# Nanobody substitutions against an SgcJ/EcaC family oxidoreductase

The target is an SgcJ/EcaC family oxidoreductase from Actinomycetes.

Target sequence: MTALHASTPESVLSLLGTALAEGRPDDAASLYEPDAVFFYAPGTAPKTGRDEIRSALADLVAIHPTMHNDVLRTVVVGDIATVVNAWRIDGTRPDGRPIAMSAVSTDVLRRRADDSWAILIDDPWGVSR

Starting nanobody, numbered sequentially: EVQLVESGGGLVQPGGSLTLSCAASGSDIDFFTMAWYRQAPGKKRELVAGITFLGRTTYMDSVKGRFTISRDNAKNSVYLQMNSLRAEDTAVYYCAAKFFGLSLKADDMDYWGQGTLVTVSS

Backbone model:
């Protein structure tokens, strides 16, 4: 398995979308820090750590998702970045029925020792409330 | 906030029928795997039936052919049609939901209703 390298905070979201669209949940999970948290289900406790996050991402690939991102703001201070992103996922169920969902996220990203960026906090619902 | 409210429980004679309803609010059930669980006194909670967000249904063996899970997205509701009821079906029935996920393990469910009592007795 080849580790993904996101050279900017925003590119993490692009790589995530590509990995999900190509049915590669292990690659998608690699874009998260080992200690990351992911507020996957609205209003509930987050998924923590790569195993739980990978499991959630694996469920997403079942709809053959296309992720669309409209990054509204990026702020970088040292090795920490915040990104506000208007996202949309379009997918198709096995029976052909479409499914679509959108919101505005707040994400915290951290720069790794190899200068790549990864997700530390993923809150897809952080602004949509 | 996502909320699930069950209704339709009650007292019924063996061989009878009931329909349980679970009305969701705060989100579109199209994004949820929905399930019914039941718990009788002194017993562990058990999965009765589930319908995944992808549309696949699952039933515990003892209810296959008697119970049917269905959803109605226009009413944002899921139903459990229970036919040919037996005394062992007596339990509190709970509606549960998992956001955008396929697991039907109780510990993986994101949201739970308060439960509705079904009593099957002569």
């Amino acid at each position: 398995m080849t580790a993904l390298h996101a050279s900017t905070p925003e590119s993490v979201l692009s790589l995530l979308g590509t990995a999900l669209a190509e049915g590669r949940p292990d690659d998608a999970a690699s874009l998260y820090e080992p200690d990351a948290v992911f507020f996957y289900a609205p209003g509930t406790a987050p998924k923590t750590g790569r195993d739980e996050i990978r499991s959630a991402l694996a469920d997403l690939v079942a709809i053959h998702p296309t992720m669309h991102n409209d990054v509204l703001r990026t702020v970088v201070v040292g090795d920490i970045a915040t990104v506000v992103n208007a996202w949309r996922i379009d997918g198709t169920r096995p029976d052909g029925r479409p499914i679509a969902m959108s919101a505005v996220s707040t994400d915290v990203l951290r720069r790794r020792a190899d200068d790549s960026w990864a997700i530390l906090i993923d809150d897809p619902w952080g602004v949509s409330r | 906030e996502v909320q699930l409210v069950e209704s339709g429980g009650g007292l019924v004679q063996p061989g009878g029928s009931l329909t349980l309803s679970c009305a969701a609010s705060g989100s579109d059930i199209d994004f949820f795997t929905m399930a019914w669980y039941r718990q009788a006194p002194g017993k562990k909670r058990e999965l009765v039936a589930g319908i995944t967000f992808l549309g696949r249904t699952t039933y515990m063996d003892s209810v296959k052919g008697r119970f049917t899970i269905s959803r109605d997205n226009a009413k944002n509701s899921v139903y459990l049609q229970m036919n040919s009821l037996r005394a062992e079906d007596t339990a509190v029935y709970y509606c549960a939901a998992k956001f955008f996920g396929l697991s039907l393990k109780a510990d993986d469910m994101d949201y739970w209703g308060q439960g509705t009592l079904v009593t099957v007795s002569s």

All structures and binding effects described here are computed, not measured.

## The CDR3 edge and CDR2

The first variant is L102I, in CDR3, where the binder's Leu102 just grazes target Asp59. Predicted affinity is essentially unchanged, and the starting design remains the running best. Isoleucine makes the same glancing contact, probably too slight for branching to matter.

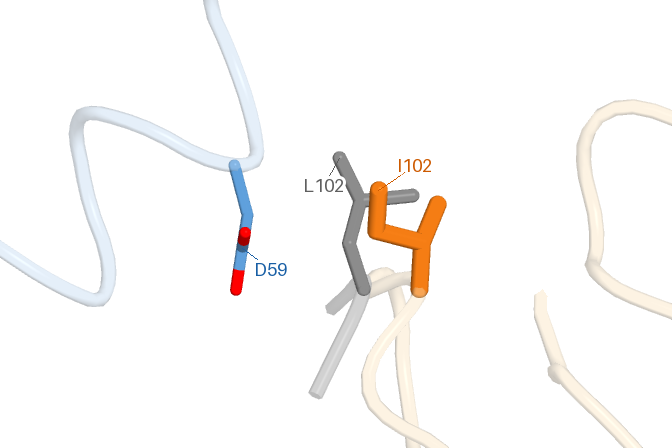
L102I beside target Asp59, with the old side chain in gray, the new one in orange and the target in blue. Dashes in these pictures mark polar contacts in a single prediction; the text counts only contacts that most of the models share.

In CDR2, F53I/L54A replaces Phe53, which has a backbone hydrogen bond to target Arg93, and Leu54, which rests on target Pro94. The pair is predicted to be tolerated, without benefit, and is not kept. Ile53 bonds to both Arg93 and Arg97 of the target, Ala54 meets target Pro94 and Asp95, and binder Lys98 gains a salt bridge to target Asp59. Neither original side chain seems essential.

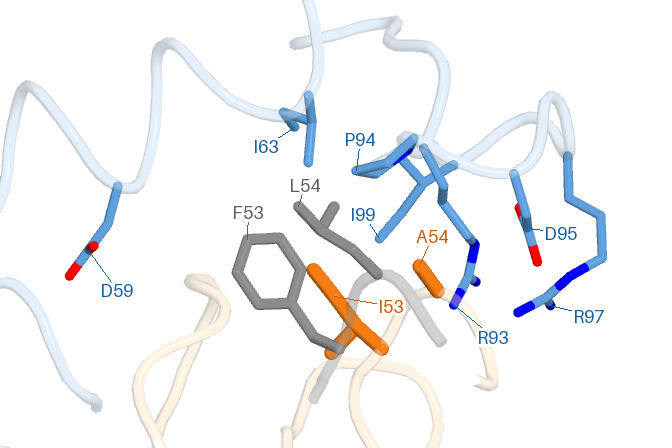
F53I/L54A with target Arg93, Pro94, Asp95 and Arg97.

F53T/L54D puts polar residues at those same contacts with target Arg93 and Pro94. Predicted affinity falls. The backbone bond from position 53 moves to target Arg97, and Asp54 lies against target Pro94 and Asp95. Adjacent carboxylates may outweigh the salt bridges gained elsewhere, though the two substitutions cannot be separated.

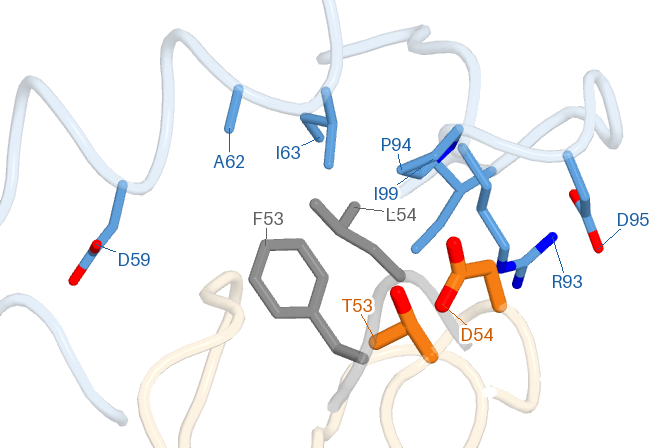
F53T/L54D near target Arg93, Pro94 and Asp95.

L54W/D110F introduces aromatics where Leu54 touches target Pro94 and, in CDR3, Asp110 touches target Ala41. The calculation strongly disfavors it. The nanobody cannot be placed reliably, so no contacts explain the loss.

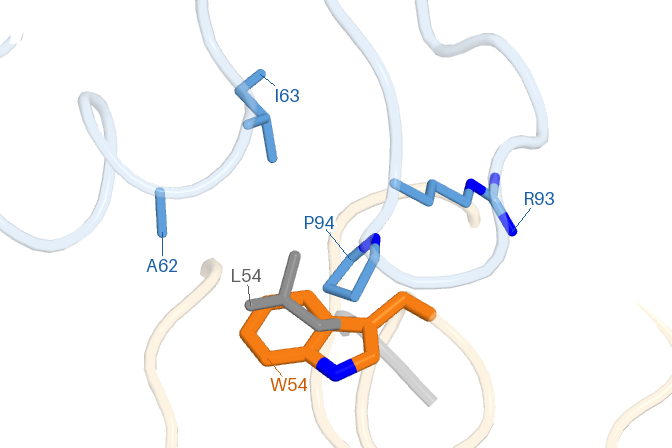
L54W with target Ala62, Ile63, Arg93 and Pro94.

## CDR1 and the center of CDR3

T33S removes a methyl group from a CDR1 residue that has no persistent contact with the target. Predicted affinity rises, making this the running best. Ser33 does not engage the target either; an effect on loop conformation is possible, but the contacts offer no explanation.

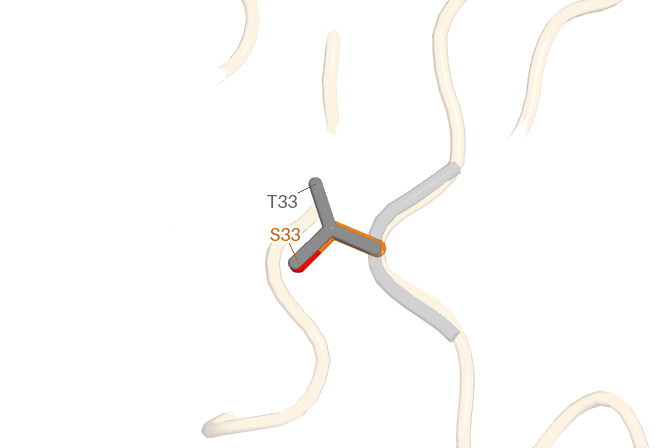
T33S, with no target residue near enough to draw.

F99L changes the CDR3 ring that nestles among target Tyr40, Ala41, Pro42, Met101 and Trp125. It is predicted to weaken binding greatly. Leu99 retains only Ala41, suggesting that leucine cannot cover this largely nonpolar patch as a flat ring does.

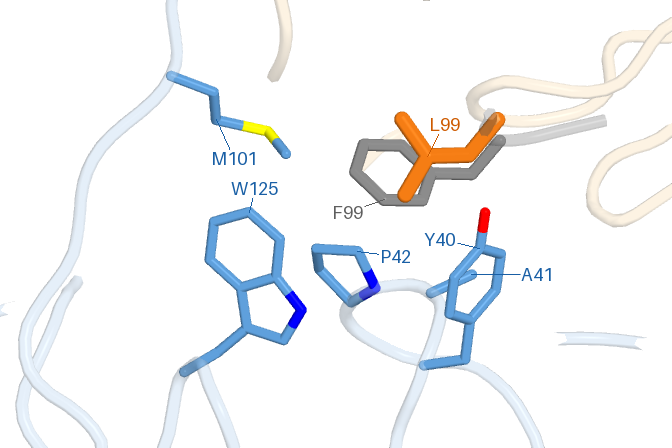
F99L among target Tyr40, Ala41, Pro42, Met101 and Trp125.

L54Y/F100I alters Leu54, on target Pro94, and Phe100, which contacts target Tyr40, Leu60, Ile63, Ile99 and Met101 and has a backbone bond to Tyr40. The calculation favors the pair, and both join Ser33 in the running best. Ile100 keeps the bond but packs only against Ile63. Tyr54 spreads over target Arg93, Pro94 and Asp95, and binder Phe53 gains packing against target Arg93, Pro94 and Ile99. Closer seating of CDR2 may be responsible, but neither substitution can claim the gain alone.

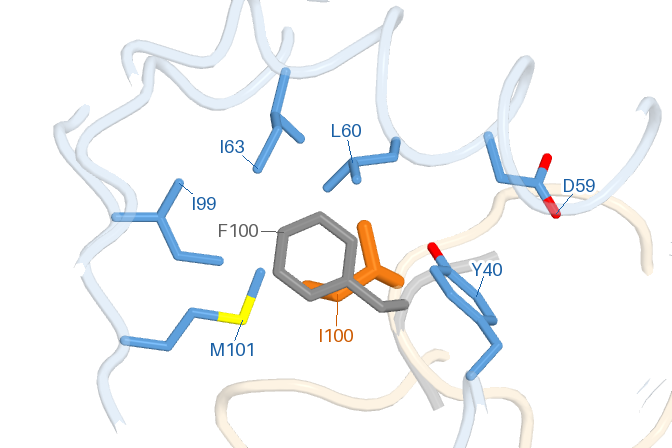
F100I with target Tyr40, Leu60, Ile63, Ile99 and Met101.

## CDR2 and the target's Arg93–Arg97 segment

F53L/Y54A trims both CDR2 rings: Phe53, against target Ile63, Arg93, Pro94 and Ile99, and Tyr54, across target Arg93 to Asp95. This is predicted to strengthen binding and becomes the running best. Leu53 leans on Arg93 and makes backbone bonds to it and target Arg97, while Ala54 still reaches Pro94 and Asp95. Binder Ile100 adds target Tyr40, Leu60 and Met101, although the end of CDR3 gives up some contact. The smaller residues plausibly let both loops settle together.

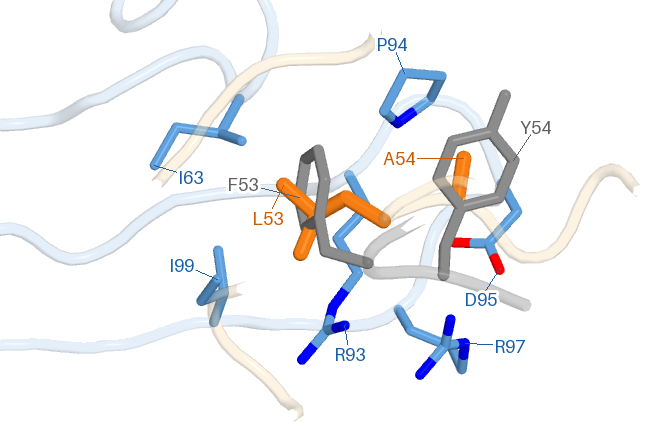
F53L/Y54A alongside target Ile63, Arg93, Pro94, Asp95 and Arg97.

L53D places a carboxylate where Leu53 lies against target Arg93 and bonds to both arginines. Predicted affinity is much lower. Asp53 forms no salt bridge and keeps only the backbone bond to target Arg97; binder Ala54 loses target Pro94, and binder Ile100 loses target Leu60. The position apparently needs nonpolar packing despite the positive charges nearby.

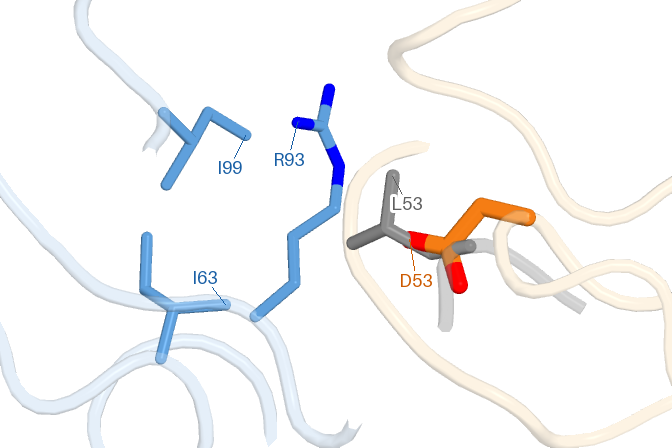
L53D with target Ile63, Arg93 and Ile99.

## CDR3 along the target's Tyr40–Thr44 loop

Y111V removes a tyrosine that hydrogen-bonds to the backbone of target Pro42 and rests on target Thr44. The calculation disfavors it. Val111 only brushes Thr44, presumably lacking both the reach and the hydroxyl needed to hold this loop.

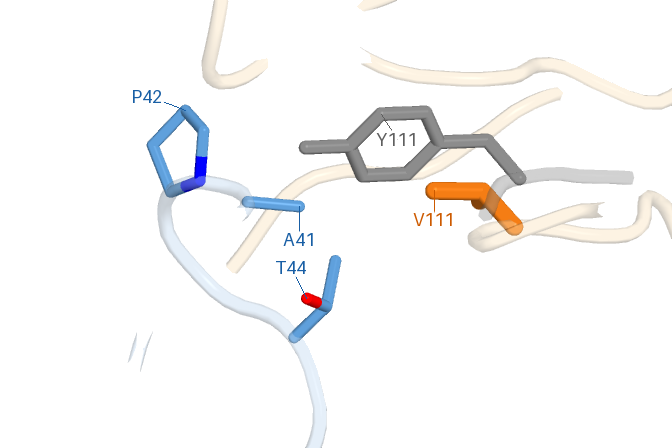
Y111V beside target Ala41, Pro42 and Thr44.

K98Q/I100L changes Lys98, salt-bridged to target Asp59, and Ile100, set against target Tyr40, Leu60, Ile63 and Met101. Binding is predicted to weaken. Gln98 offers Asp59 a neutral hydrogen bond, and Leu100 keeps its backbone bond but loses Leu60 and Ile63. The missing charge, the altered branching or both could account for this.

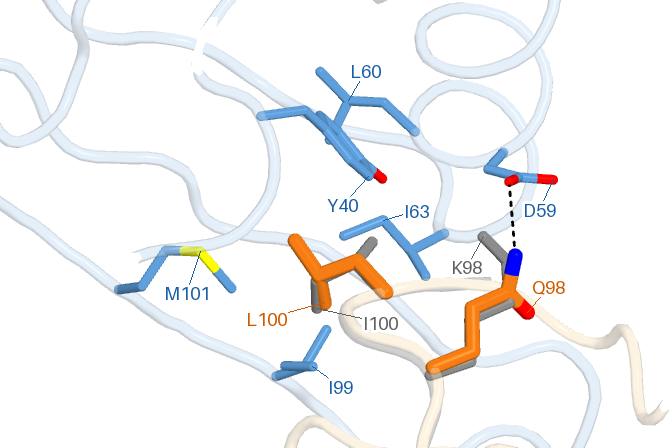
K98Q/I100L with target Tyr40, Asp59, Leu60, Ile63 and Met101.

A54L/F99L puts leucine in place of Ala54, on target Pro94 and Asp95, and Phe99, now on target Tyr40, Ala41, Pro42 and Trp125. Predicted affinity falls sharply. Leu54 shifts to target Arg93 and Pro94, while Leu99 gains a backbone bond to Tyr40 but again packs against Ala41 alone. Given the earlier result for F99L by itself, the missing ring is the likelier cause.

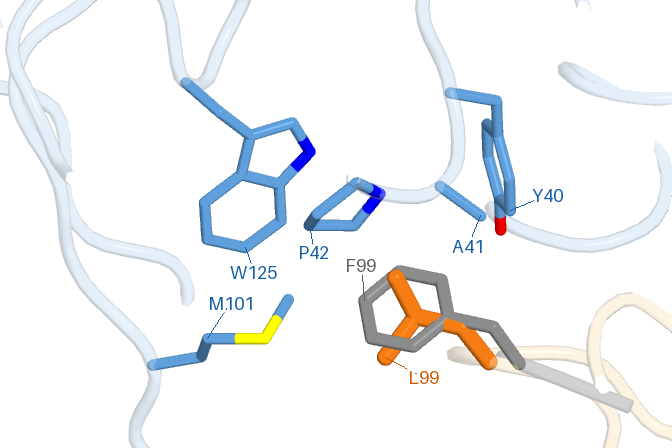
F99L with target Tyr40, Ala41, Pro42 and Trp125.

## Contacts across the CDR loops

D30G/Y111S alters CDR1's Asp30, salt-bridged to target Arg93 and Arg97, along with Tyr111, on target Pro42 and Thr44. The pair is predicted to be very damaging. Gly30 retains just a backbone bond to Arg93, Ser111 scarcely reaches Thr44, and CDR2 contacts thin out too. The loss exceeds that of Y111V, hinting that the salt bridges matter.

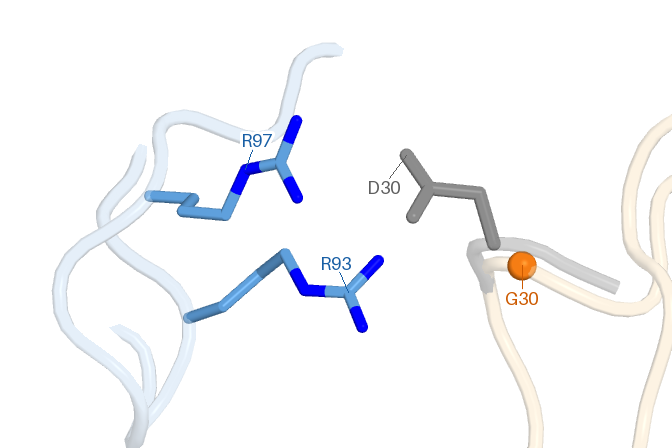
D30G facing target Arg93 and Arg97.

A54M/F99I lengthens the residue on target Pro94 and Asp95 and replaces the ring at the target's Tyr40 and Trp125 patch. Predicted affinity is lower. Met54 touches target Arg93 and Pro94, and Ile99 reaches all the ring's partners plus target Met101. Elsewhere, binder Phe31 loses target Ile99, and binder Leu53 loses its bond to target Arg97. Those losses, or a poorer fit without the ring, may explain the result.

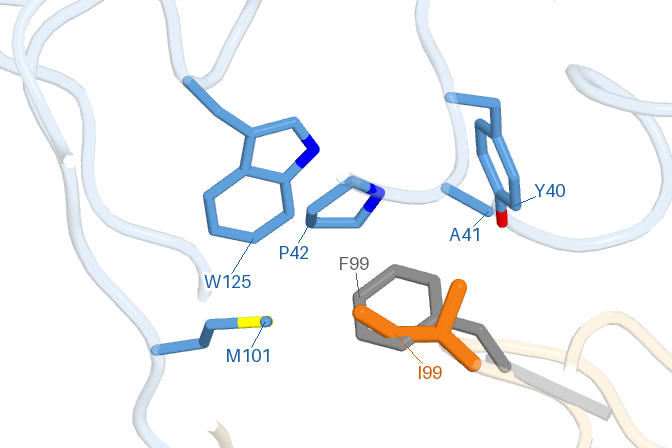
F99I among target Tyr40, Ala41, Pro42, Met101 and Trp125.

F99N/Y111H exchanges both aromatics that contact target Pro42 and its neighbors for smaller, more polar residues. It is heavily disfavored by the calculation. No dependable binding geometry emerges, so a lost grip on that loop is only a conjecture.

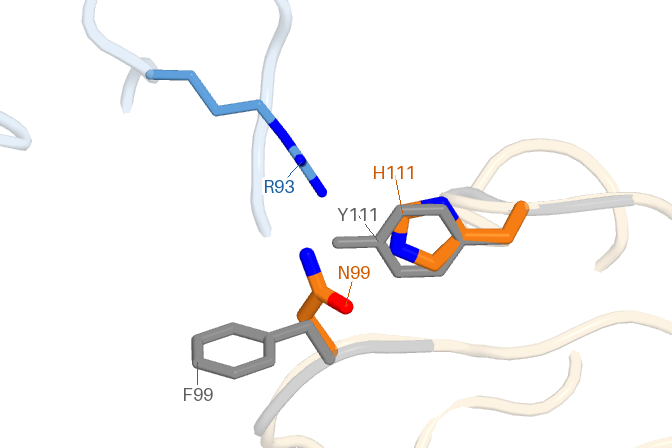
F99N/Y111H, with the previous binder superposed on the new pose and target Arg93 drawn.

D30P/D110A removes two binder carboxylates: Asp30, paired with the target arginines, and Asp110, against target Ala41. Predicted affinity drops steeply. The modelled complex is too uncertain to interpret, although proline cannot form salt bridges and might distort CDR1.

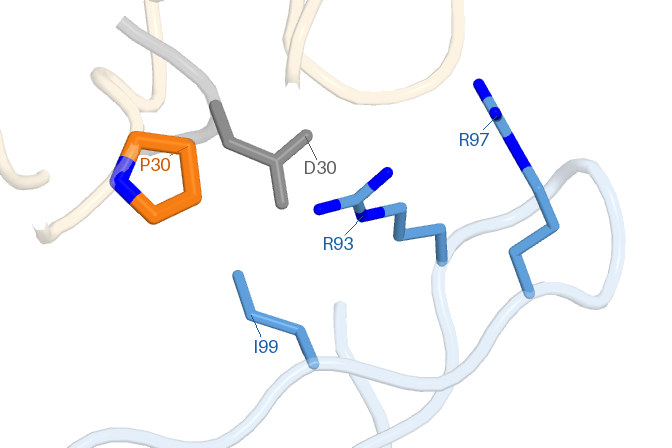
D30P near target Arg93, Arg97 and Ile99.

A54W/G101Y adds large rings at Ala54, on target Pro94 and Asp95, and Gly101, which skims target Asp59. Binding is predicted to be far weaker. Trp54 covers target Arg93 to Asp95 and Tyr101 presses on Asp59, but binder Lys98 loses its salt bridge there. Binder Leu53 also loses target Arg97, and binder Ile100 no longer packs against target Tyr40. The added bulk seems to displace more useful interactions.

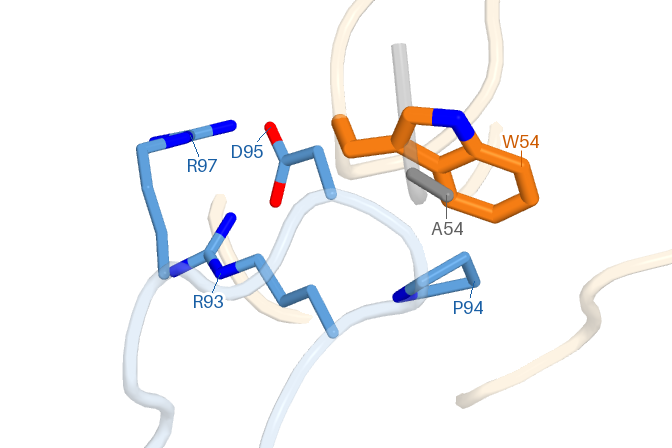
A54W with target Arg93, Pro94, Asp95 and Arg97.

## The whole interface

The best design overall carries T33S/F53L/L54A/F100I. Its predicted affinity is far higher than that of the starting nanobody, and its interface is modelled with confidence.

Final sequence: EVQLVESGGGLVQPGGSLTLSCAASGSDIDFFSMAWYRQAPGKKRELVAGITLAGRTTYMDSVKGRFTISRDNAKNSVYLQMNSLRAEDTAVYYCAAKFIGLSLKADDMDYWGQGTLVTVSS

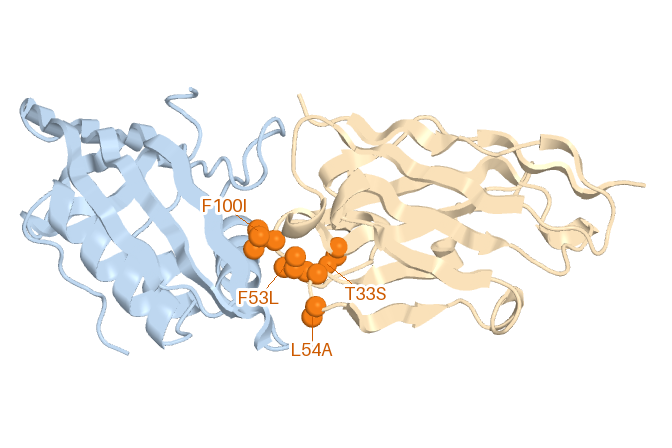
The final complex, with the target pale blue, the binder pale orange and side chains that differ from the start as orange spheres.

The predictions favor a hydrophobic CDR3 center: an aromatic Phe99 against the target's Tyr40–Pro42 stretch and Trp125, and Ile100 against target Tyr40, Leu60, Ile63 and Met101. Binder Phe31, never varied, adds packing against target Ile99 and Met101. Around this center they favor polar anchors, with an acid at binder position 30 for target Arg93 and Arg97, lysine at 98 for target Asp59, and tyrosine at 111 for target Pro42 and Thr44. The evidence for the two charges comes only from paired substitutions.

In CDR2, the preferred combination is a nonpolar leucine at 53 with alanine at 54, although tyrosine at 54 can also be accommodated. In CDR1, serine is favored over threonine at 33 without steady target contact. The calculations argue against removing the ring at 99, shortening Tyr111 or putting aspartate at 53. Less certainly, since they appear only in pairs, they also discourage aspartate or tryptophan at 54, a bulky residue at 101 and replacement of Asp110.